Client: My target is an alphaproteobacterial (S)-ureidoglycine aminohydrolase cupin domain-containing protein: MNRLVAFRDRQVEPAINTPFFAELLSGNPTTRAWRIVTADDGQVSSGFWSATPAKWRMDYKVWEFCQILDGTCVITPDGDAPQEFGPGDTFVCEPGLCGTWEVTSPLRKAFVIRRI

The starting design is a 93-residue minibinder: GLTYKEKLEKALEKIFNELFIKYSDDDQDFIQVNVGIKKVVEAGDNFEEVQNELLAKAEEYFVNRGLMSKEDFDKLVKEHKKEVDKVIKENEQ

The two are predicted to dock like this:
């Protein structure tokens, strides 16, 4: 119950996928997902994620914290200017965010997702 | 309250949320499926065709990749289509 979980201590085989239901605008990505810690009956999920370069549409119905570990991405909310993120950058995608995600160089990130 | 399109979107979200919560191994797929759901909601006269295209993509993703059985997929879809049909019927009066 009072447990500490370091992600580095978990050896998880990634799920390797092409993005499901993606409206791809460019690229032919391969993604890897490491689901390391879940909580609240799966409503909270955390781990690592990686992708090769691509651009796709997205529509957030969840809350997601991201920390970029390697590579670069550009997120463009509909109607707003694009924003670029690289290693060390952190951001939150909130429910209601619609726009595009673009991986501009091979990306790896840590994430926490909460379904609402 | 909710508009017809909002009610329809929520009913479709129930189907896909259950699929992705129970059977998916990549949490990022949640974010992308919502684009497909909006296409169904906005399809107008093409609603049935666009819904069938989205469900075919879901079958390829979940059944053909071995994440769930065809029988379980069909049962889940049938149960949730009842909710979608209810929303449509209520809107038609």
């Amino acid at each position: 119950m009072n447990r500490l979980v370091a992600f580095r201590d978990r050896q998880v085989e990634p799920a390797i996928n092409t993005p499901f239901f993606a409206e791809l605008l460019s690229g032919n990505p391969t993604t890897r997902a490491w689901r390391i810690v879940t909580a609240d009956d799966g409503q909270v999920s955390s781990g690592f994620w990686s992708a090769t370069p691509a651009k796709w549409r997205m529509d957030y119905k969840v809350w997601e914290f991201c920390q970029i570990l390697d590579g670069t991405c550009v997120i463009t909310p509909d109607g707003d200017a694009p924003q670029e993120f690289g290693p060390g950058d952190t951001f939150v995608c909130e429910p209601g965010l619609c726009g595009t995600w673009e991986v501009t160089s091979p990306l790896r990130k840590a994430f926490v997702i909460r379904r609402i | 309250g909710l508009t017809y399109k909002e009610k329809l979107e929520k009913a479709l979200e129930k189907i896909f949320n259950e699929l992705f919560i129970k059977y998916s191994d990549d949490d990022q797929d949640f974010i992308q499926v919502n684009v497909g759901i909006k296409k169904v909601v906005e399809a107008g006269d093409n609603f049935e065709e666009v819904q069938n295209e989205l469900l075919a993509k879901a079958e390829e993703y979940f059944v053909n990749r071995g994440l769930m059985s065809k029988e379980d997929f069909d049962k889940l879809v049938k149960e949730h289509k009842k909710e979608v049909d209810k929303v449509i019927k209520e809107n038609e009066q």

How does it sit?

Consultant: Its second helix supplies most of the interface, flanked by the first and third. Binder Asp27 forms salt bridges with target Arg35 and Arg115, binder Gln28 hydrogen-bonds to target Glu64 and Lys109, and all three helices gather around target Phe21. Every structure and effect on binding here is a computational prediction, not a measurement.

Client: What do the binder substitutions F20G and K39Y do?

Consultant: They bring a large predicted loss. In the starting design, Phe20 in the first helix rests against target Phe21, and Lys39 in the second pairs with target Glu23. The substitutions remove that ring and that charge, but the variant cannot be placed reliably, so its contacts are unknown.

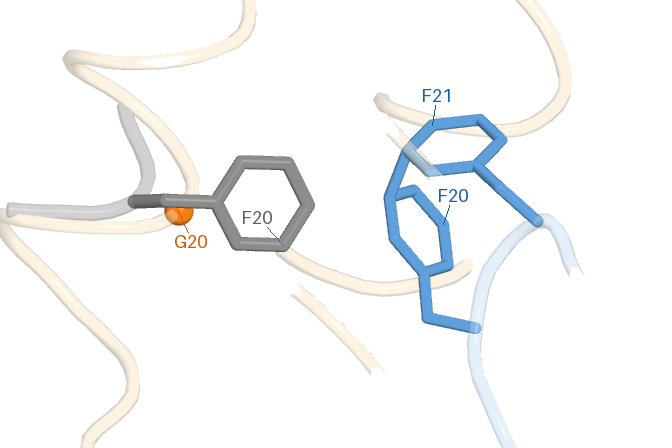
F20G overlaid on the earlier pose near target Phe20 and Phe21, with the old side chain gray, the new orange and target residues blue. Only one of the repeated predictions is pictured each time, with dashes for its possible hydrogen bonds; a bond that most other predictions lack is treated as absent in the text.

Client: And I21D with Q32Y, again from the start?

Consultant: That ranks better and becomes the best design so far. Asp21 turns a packing contact with target Arg115 into a salt bridge. Tyr32 keeps glutamine's contacts with target Ala22 and Trp56, adds Pro19 and Phe21, and hydrogen-bonds to Trp56. A ring plausibly suits this largely nonpolar patch, though either substitution could be responsible.

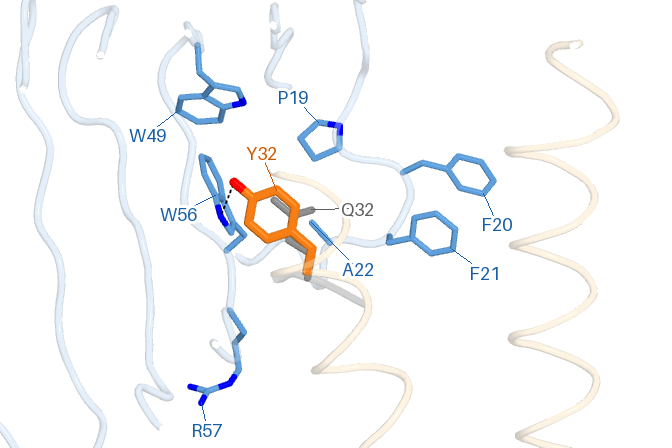
Q32Y among target Pro19, Phe21, Ala22 and Trp56.

Client: What if that design takes D21I, D29Q and N34G?

Consultant: A predicted gain, and all three carry forward. Restored Ile21 lies against target Gly42 and Arg115. In the second helix, Asp29 simply touched target Phe21, whereas Gln29 hydrogen-bonds to the backbone of target Thr18, Phe20 and Phe21. Gly34 gives up asparagine's bond to the backbone of target Asp59. Glutamine can donate hydrogen bonds where aspartate cannot, which may outweigh the losses.

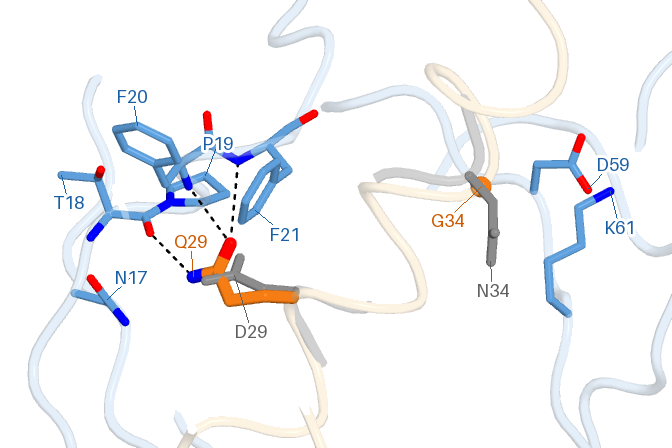
D29Q and N34G with target Thr18, Phe20, Phe21, Asp59 and Lys61.

Client: How about S24Y and V35Q?

Consultant: The design ranks far worse. Tyr24, in the loop after the first helix, keeps serine's backbone bond to target Arg35 and adds a hydrogen bond to target Asn17. Val35 sat against target Arg57 and Met58, which Gln35 only grazes. Losing that compact nonpolar contact may be the cost.

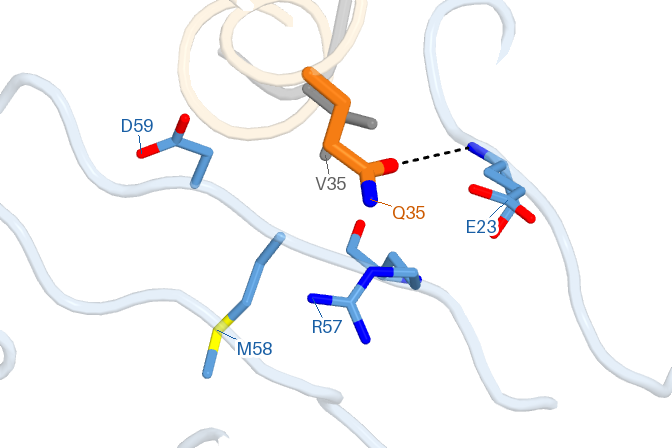
V35Q beside target Glu23, Arg57, Met58 and Asp59.

Client: S24D with V33L?

Consultant: These are predicted to destabilize the complex greatly. Position 24 still bonds through its backbone to target Arg35, and position 33 still meets target Phe21. Elsewhere, binder Phe20 loses its backbone bond to target Arg35, but the contacts do not clearly explain so large a drop.

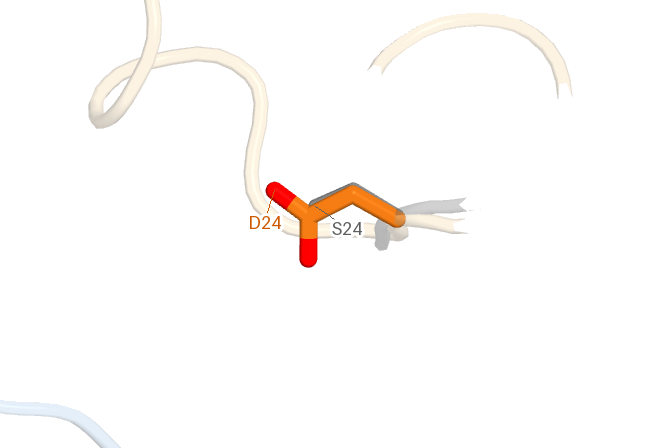
S24D, with no target residue close enough to draw.

Client: What does E13L do alone?

Consultant: It is predicted to improve binding, giving a new best design so far. Both side chains lean on target Lys61 from the first helix, and the glutamate had already lost its original salt bridge there. Leucine may better suit the lysine's hydrocarbon stem, or favor the helix.

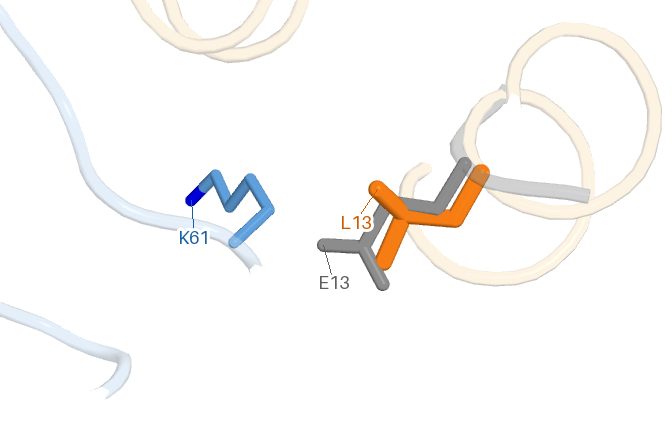
E13L next to target Lys61.

Client: And F20L with K39R?

Consultant: That ranks worse. Leu20 keeps the backbone bond to target Arg35 but loses the contact with target Phe21, which binder Phe16 and Phe62 now touch. Arg39, although still positive, does not hold lysine's salt bridge to target Glu23. Either loss could matter.

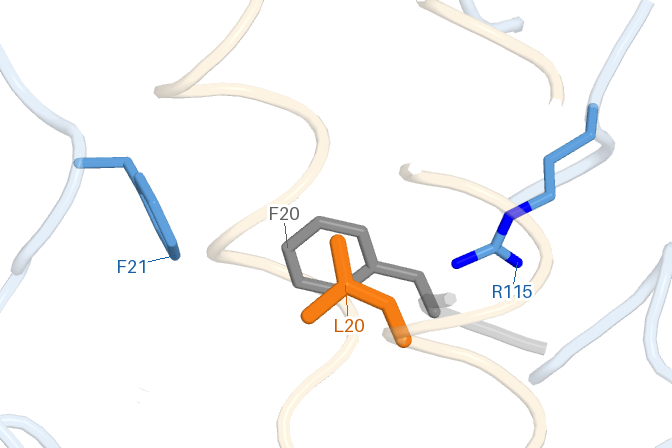
F20L near target Phe21 and Arg115.

Client: What about N17D, F30Y and Y32Q?

Consultant: The ranking is essentially unchanged, so none is kept. Asp17 replaces a hydrogen bond to target Arg115 with a salt bridge, and the ring at 30 shifts from target Lys61 and Val62 to Val62, Ile113 and Arg115. Gln32 loses target Pro19 and Trp56. Gains may offset losses, or tyrosine at 32 may be dispensable.

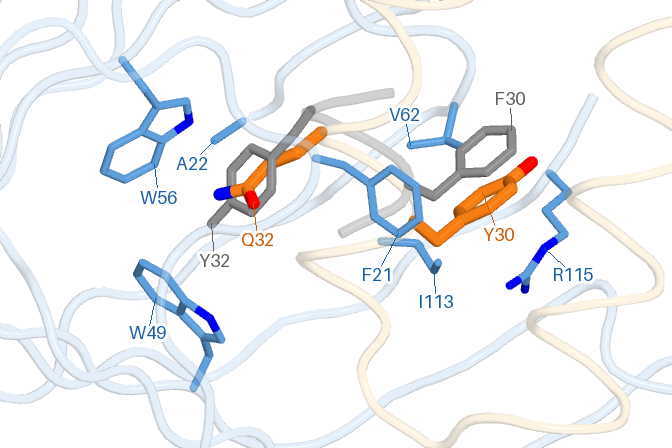
Y32Q and F30Y with target Phe21, Trp56, Val62, Ile113 and Arg115.

Client: I31V?

Consultant: It ranks about the same, and Ile31 stays. From the second helix, isoleucine touches target Tyr60 and Val62, while the shorter valine reaches only Tyr60. The extra methyl group apparently contributes little.

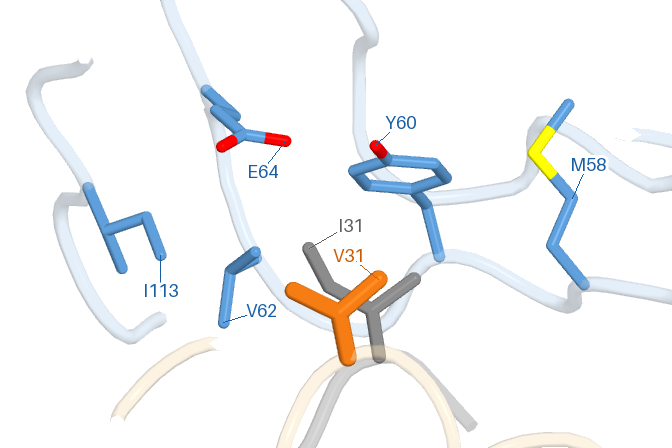
I31V beside target Tyr60 and Val62.

Client: How do Q28W, Q29Y and G34K fare?

Consultant: They are predicted to impair binding severely, and no dependable bound arrangement emerges. Gln28 had bonded to target Glu64 and Lys109, and Gln29 to the target's loop backbone, while Gly34 made little contact. Bulky rings probably cannot reproduce those amide bonds, though the lysine may also contribute.

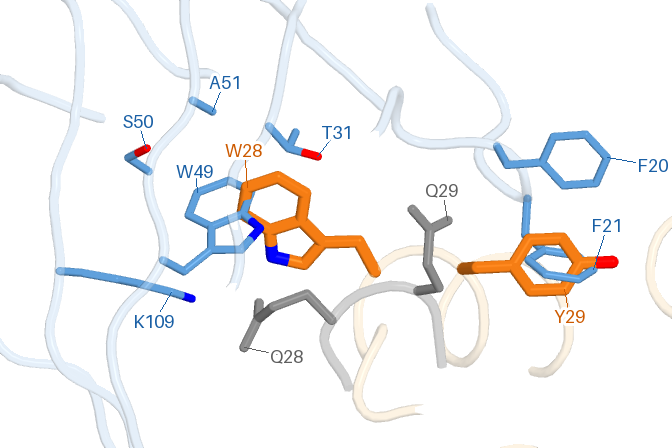
Q28W and Q29Y overlaid on the earlier pose near target Phe20, Phe21, Trp49 and Lys109.

Client: D27S with Y32T?

Consultant: A predicted loss. Ser27 retains the hydrogen bond to target Ser45 but, being neutral, forfeits the salt bridges to target Arg35 and Arg115. Thr32 still touches target Ala22 and Trp56 but not Pro19 or Phe21. Since shrinking residue 32 was tolerated in another combination, the missing charge is the likelier cause.

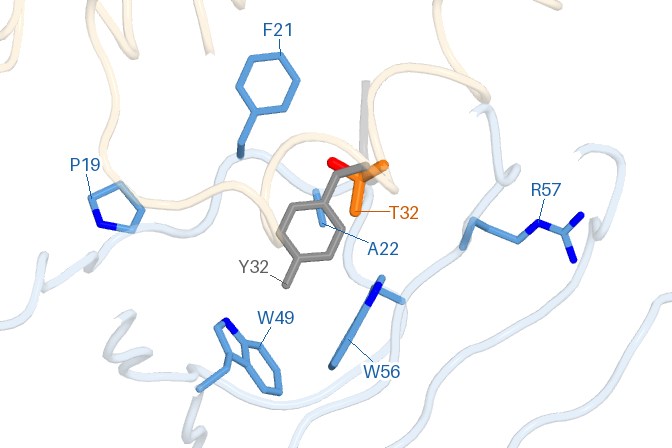
Y32T among target Pro19, Phe21, Ala22 and Trp56.

Client: What about E9Y, I21Y and V35Y?

Consultant: Together they rank far worse. In the first helix, Tyr9 trades a salt bridge with target Lys61 for packing and a hydrogen bond to target Asp59, while Tyr21 adds bonds to target Asp41. Tyr35 meets target Glu23 and Arg57 but loses valine's contacts with Met58 and Asp59. The new bonds seemingly do not repay the lost charge pair and close fit.

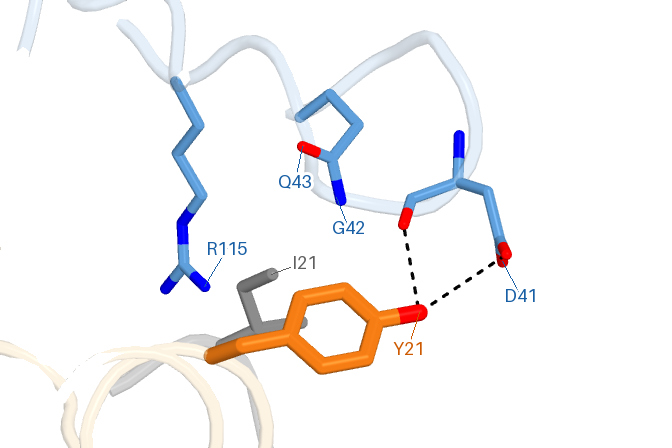
I21Y near target Asp41, Gly42, Gln43 and Arg115.

Client: And V33I?

Consultant: No appreciable change is predicted, so Val33 remains. Both branched side chains rest against target Phe21, suggesting room for an extra methyl group but no reward for it.

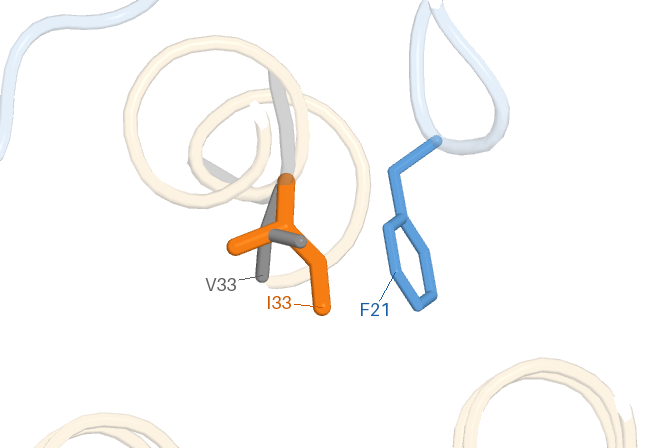
V33I beside target Phe21.

Client: E9H with F20L?

Consultant: The predicted loss is large. His9 touches target Lys61 without glutamate's salt bridge. Leu20 loses both the packing against target Phe21 and the backbone bond to target Arg35. Both designs containing F20L rank lower, which suggests the ring matters, although neither isolates it.

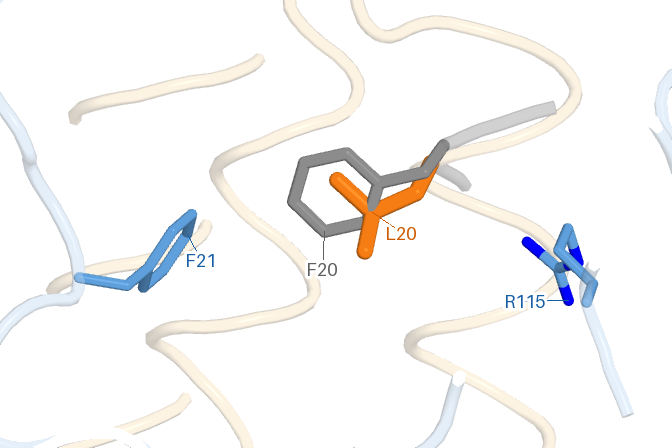
F20L with target Phe21 and Arg115.

Client: What do V33E and A58L do?

Consultant: They are predicted to destabilize the complex strongly, leaving the binder's placement uncertain. Val33 had pressed against target Phe21, with Ala58 in the third helix just brushing it. A charge beside that ring is probably unfavorable, and leucine may crowd the site.

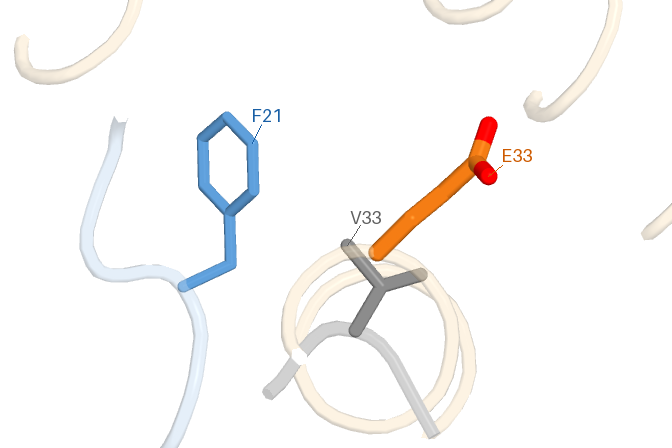
V33E near target Phe21.

Client: How about L13E, I21L and K38L?

Consultant: That combination ranks worse, although Glu13 forms a salt bridge with target Lys61 where leucine only packed. Leu21 keeps target Gly42 but exchanges Arg115 for Gln43. In the second helix, Leu38 has no lasting contact, where lysine skimmed target Asp59 and Cys98. Undoing E13L, a predicted gain by itself, plausibly explains part of the loss.

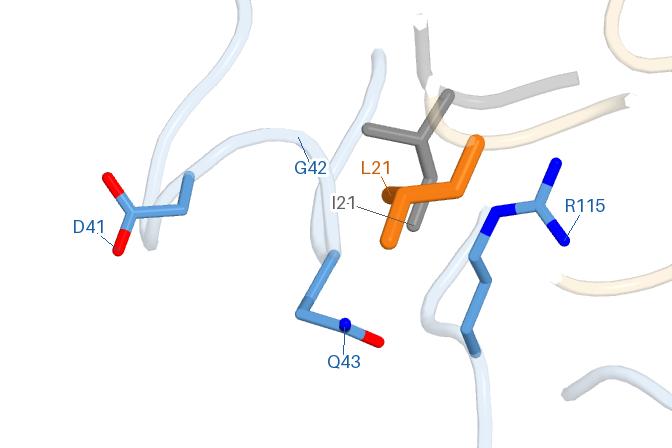
I21L beside target Gly42, Gln43 and Arg115.

Client: Which design is best overall?

Consultant: The one carrying E13L, D29Q, Q32Y and N34G, which ranks far better than the start and has a confidently predicted interface: GLTYKEKLEKALLKIFNELFIKYSDDDQQFIYVGVGIKKVVEAGDNFEEVQNELLAKAEEYFVNRGLMSKEDFDKLVKEHKKEVDKVIKENEQ

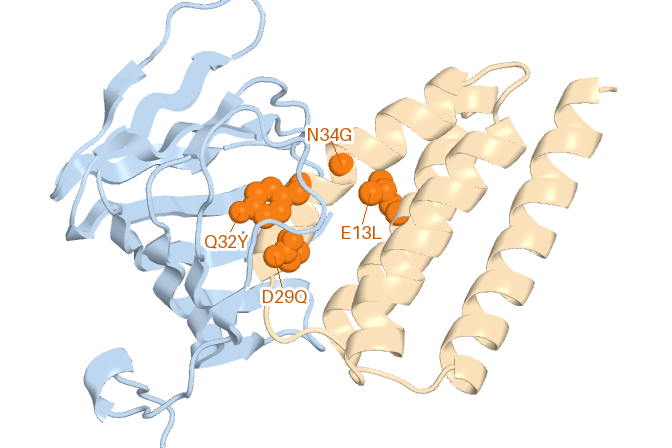
The final complex, target pale blue and binder pale orange, with side chains that differ from the start as orange spheres.

Client: So what does this target want from a binder?

Consultant: The predictions favor a second helix with a polar anchor: aspartate at 27 for target Arg35 and Arg115, glutamine at 28 for target Glu64 and Lys109, and glutamine at 29 for the target's loop backbone. They favor surrounding target Phe21 with binder Phe20, Tyr32 and valine or isoleucine at 33, though the tyrosine appears replaceable in one combination. Compact nonpolar side chains suit binder positions 31 and 35. At the edges, binder Leu13 and Glu9 meet target Lys61, and binder Lys39 pairs with target Glu23.

Most warnings come from combined substitutions, so they are tentative. In the binder, avoid removing the ring at 20 or the charge at 9 or 27, placing aromatics at 28 and 29, putting glutamate or leucine at 33, or enlarging residues 24 and 35.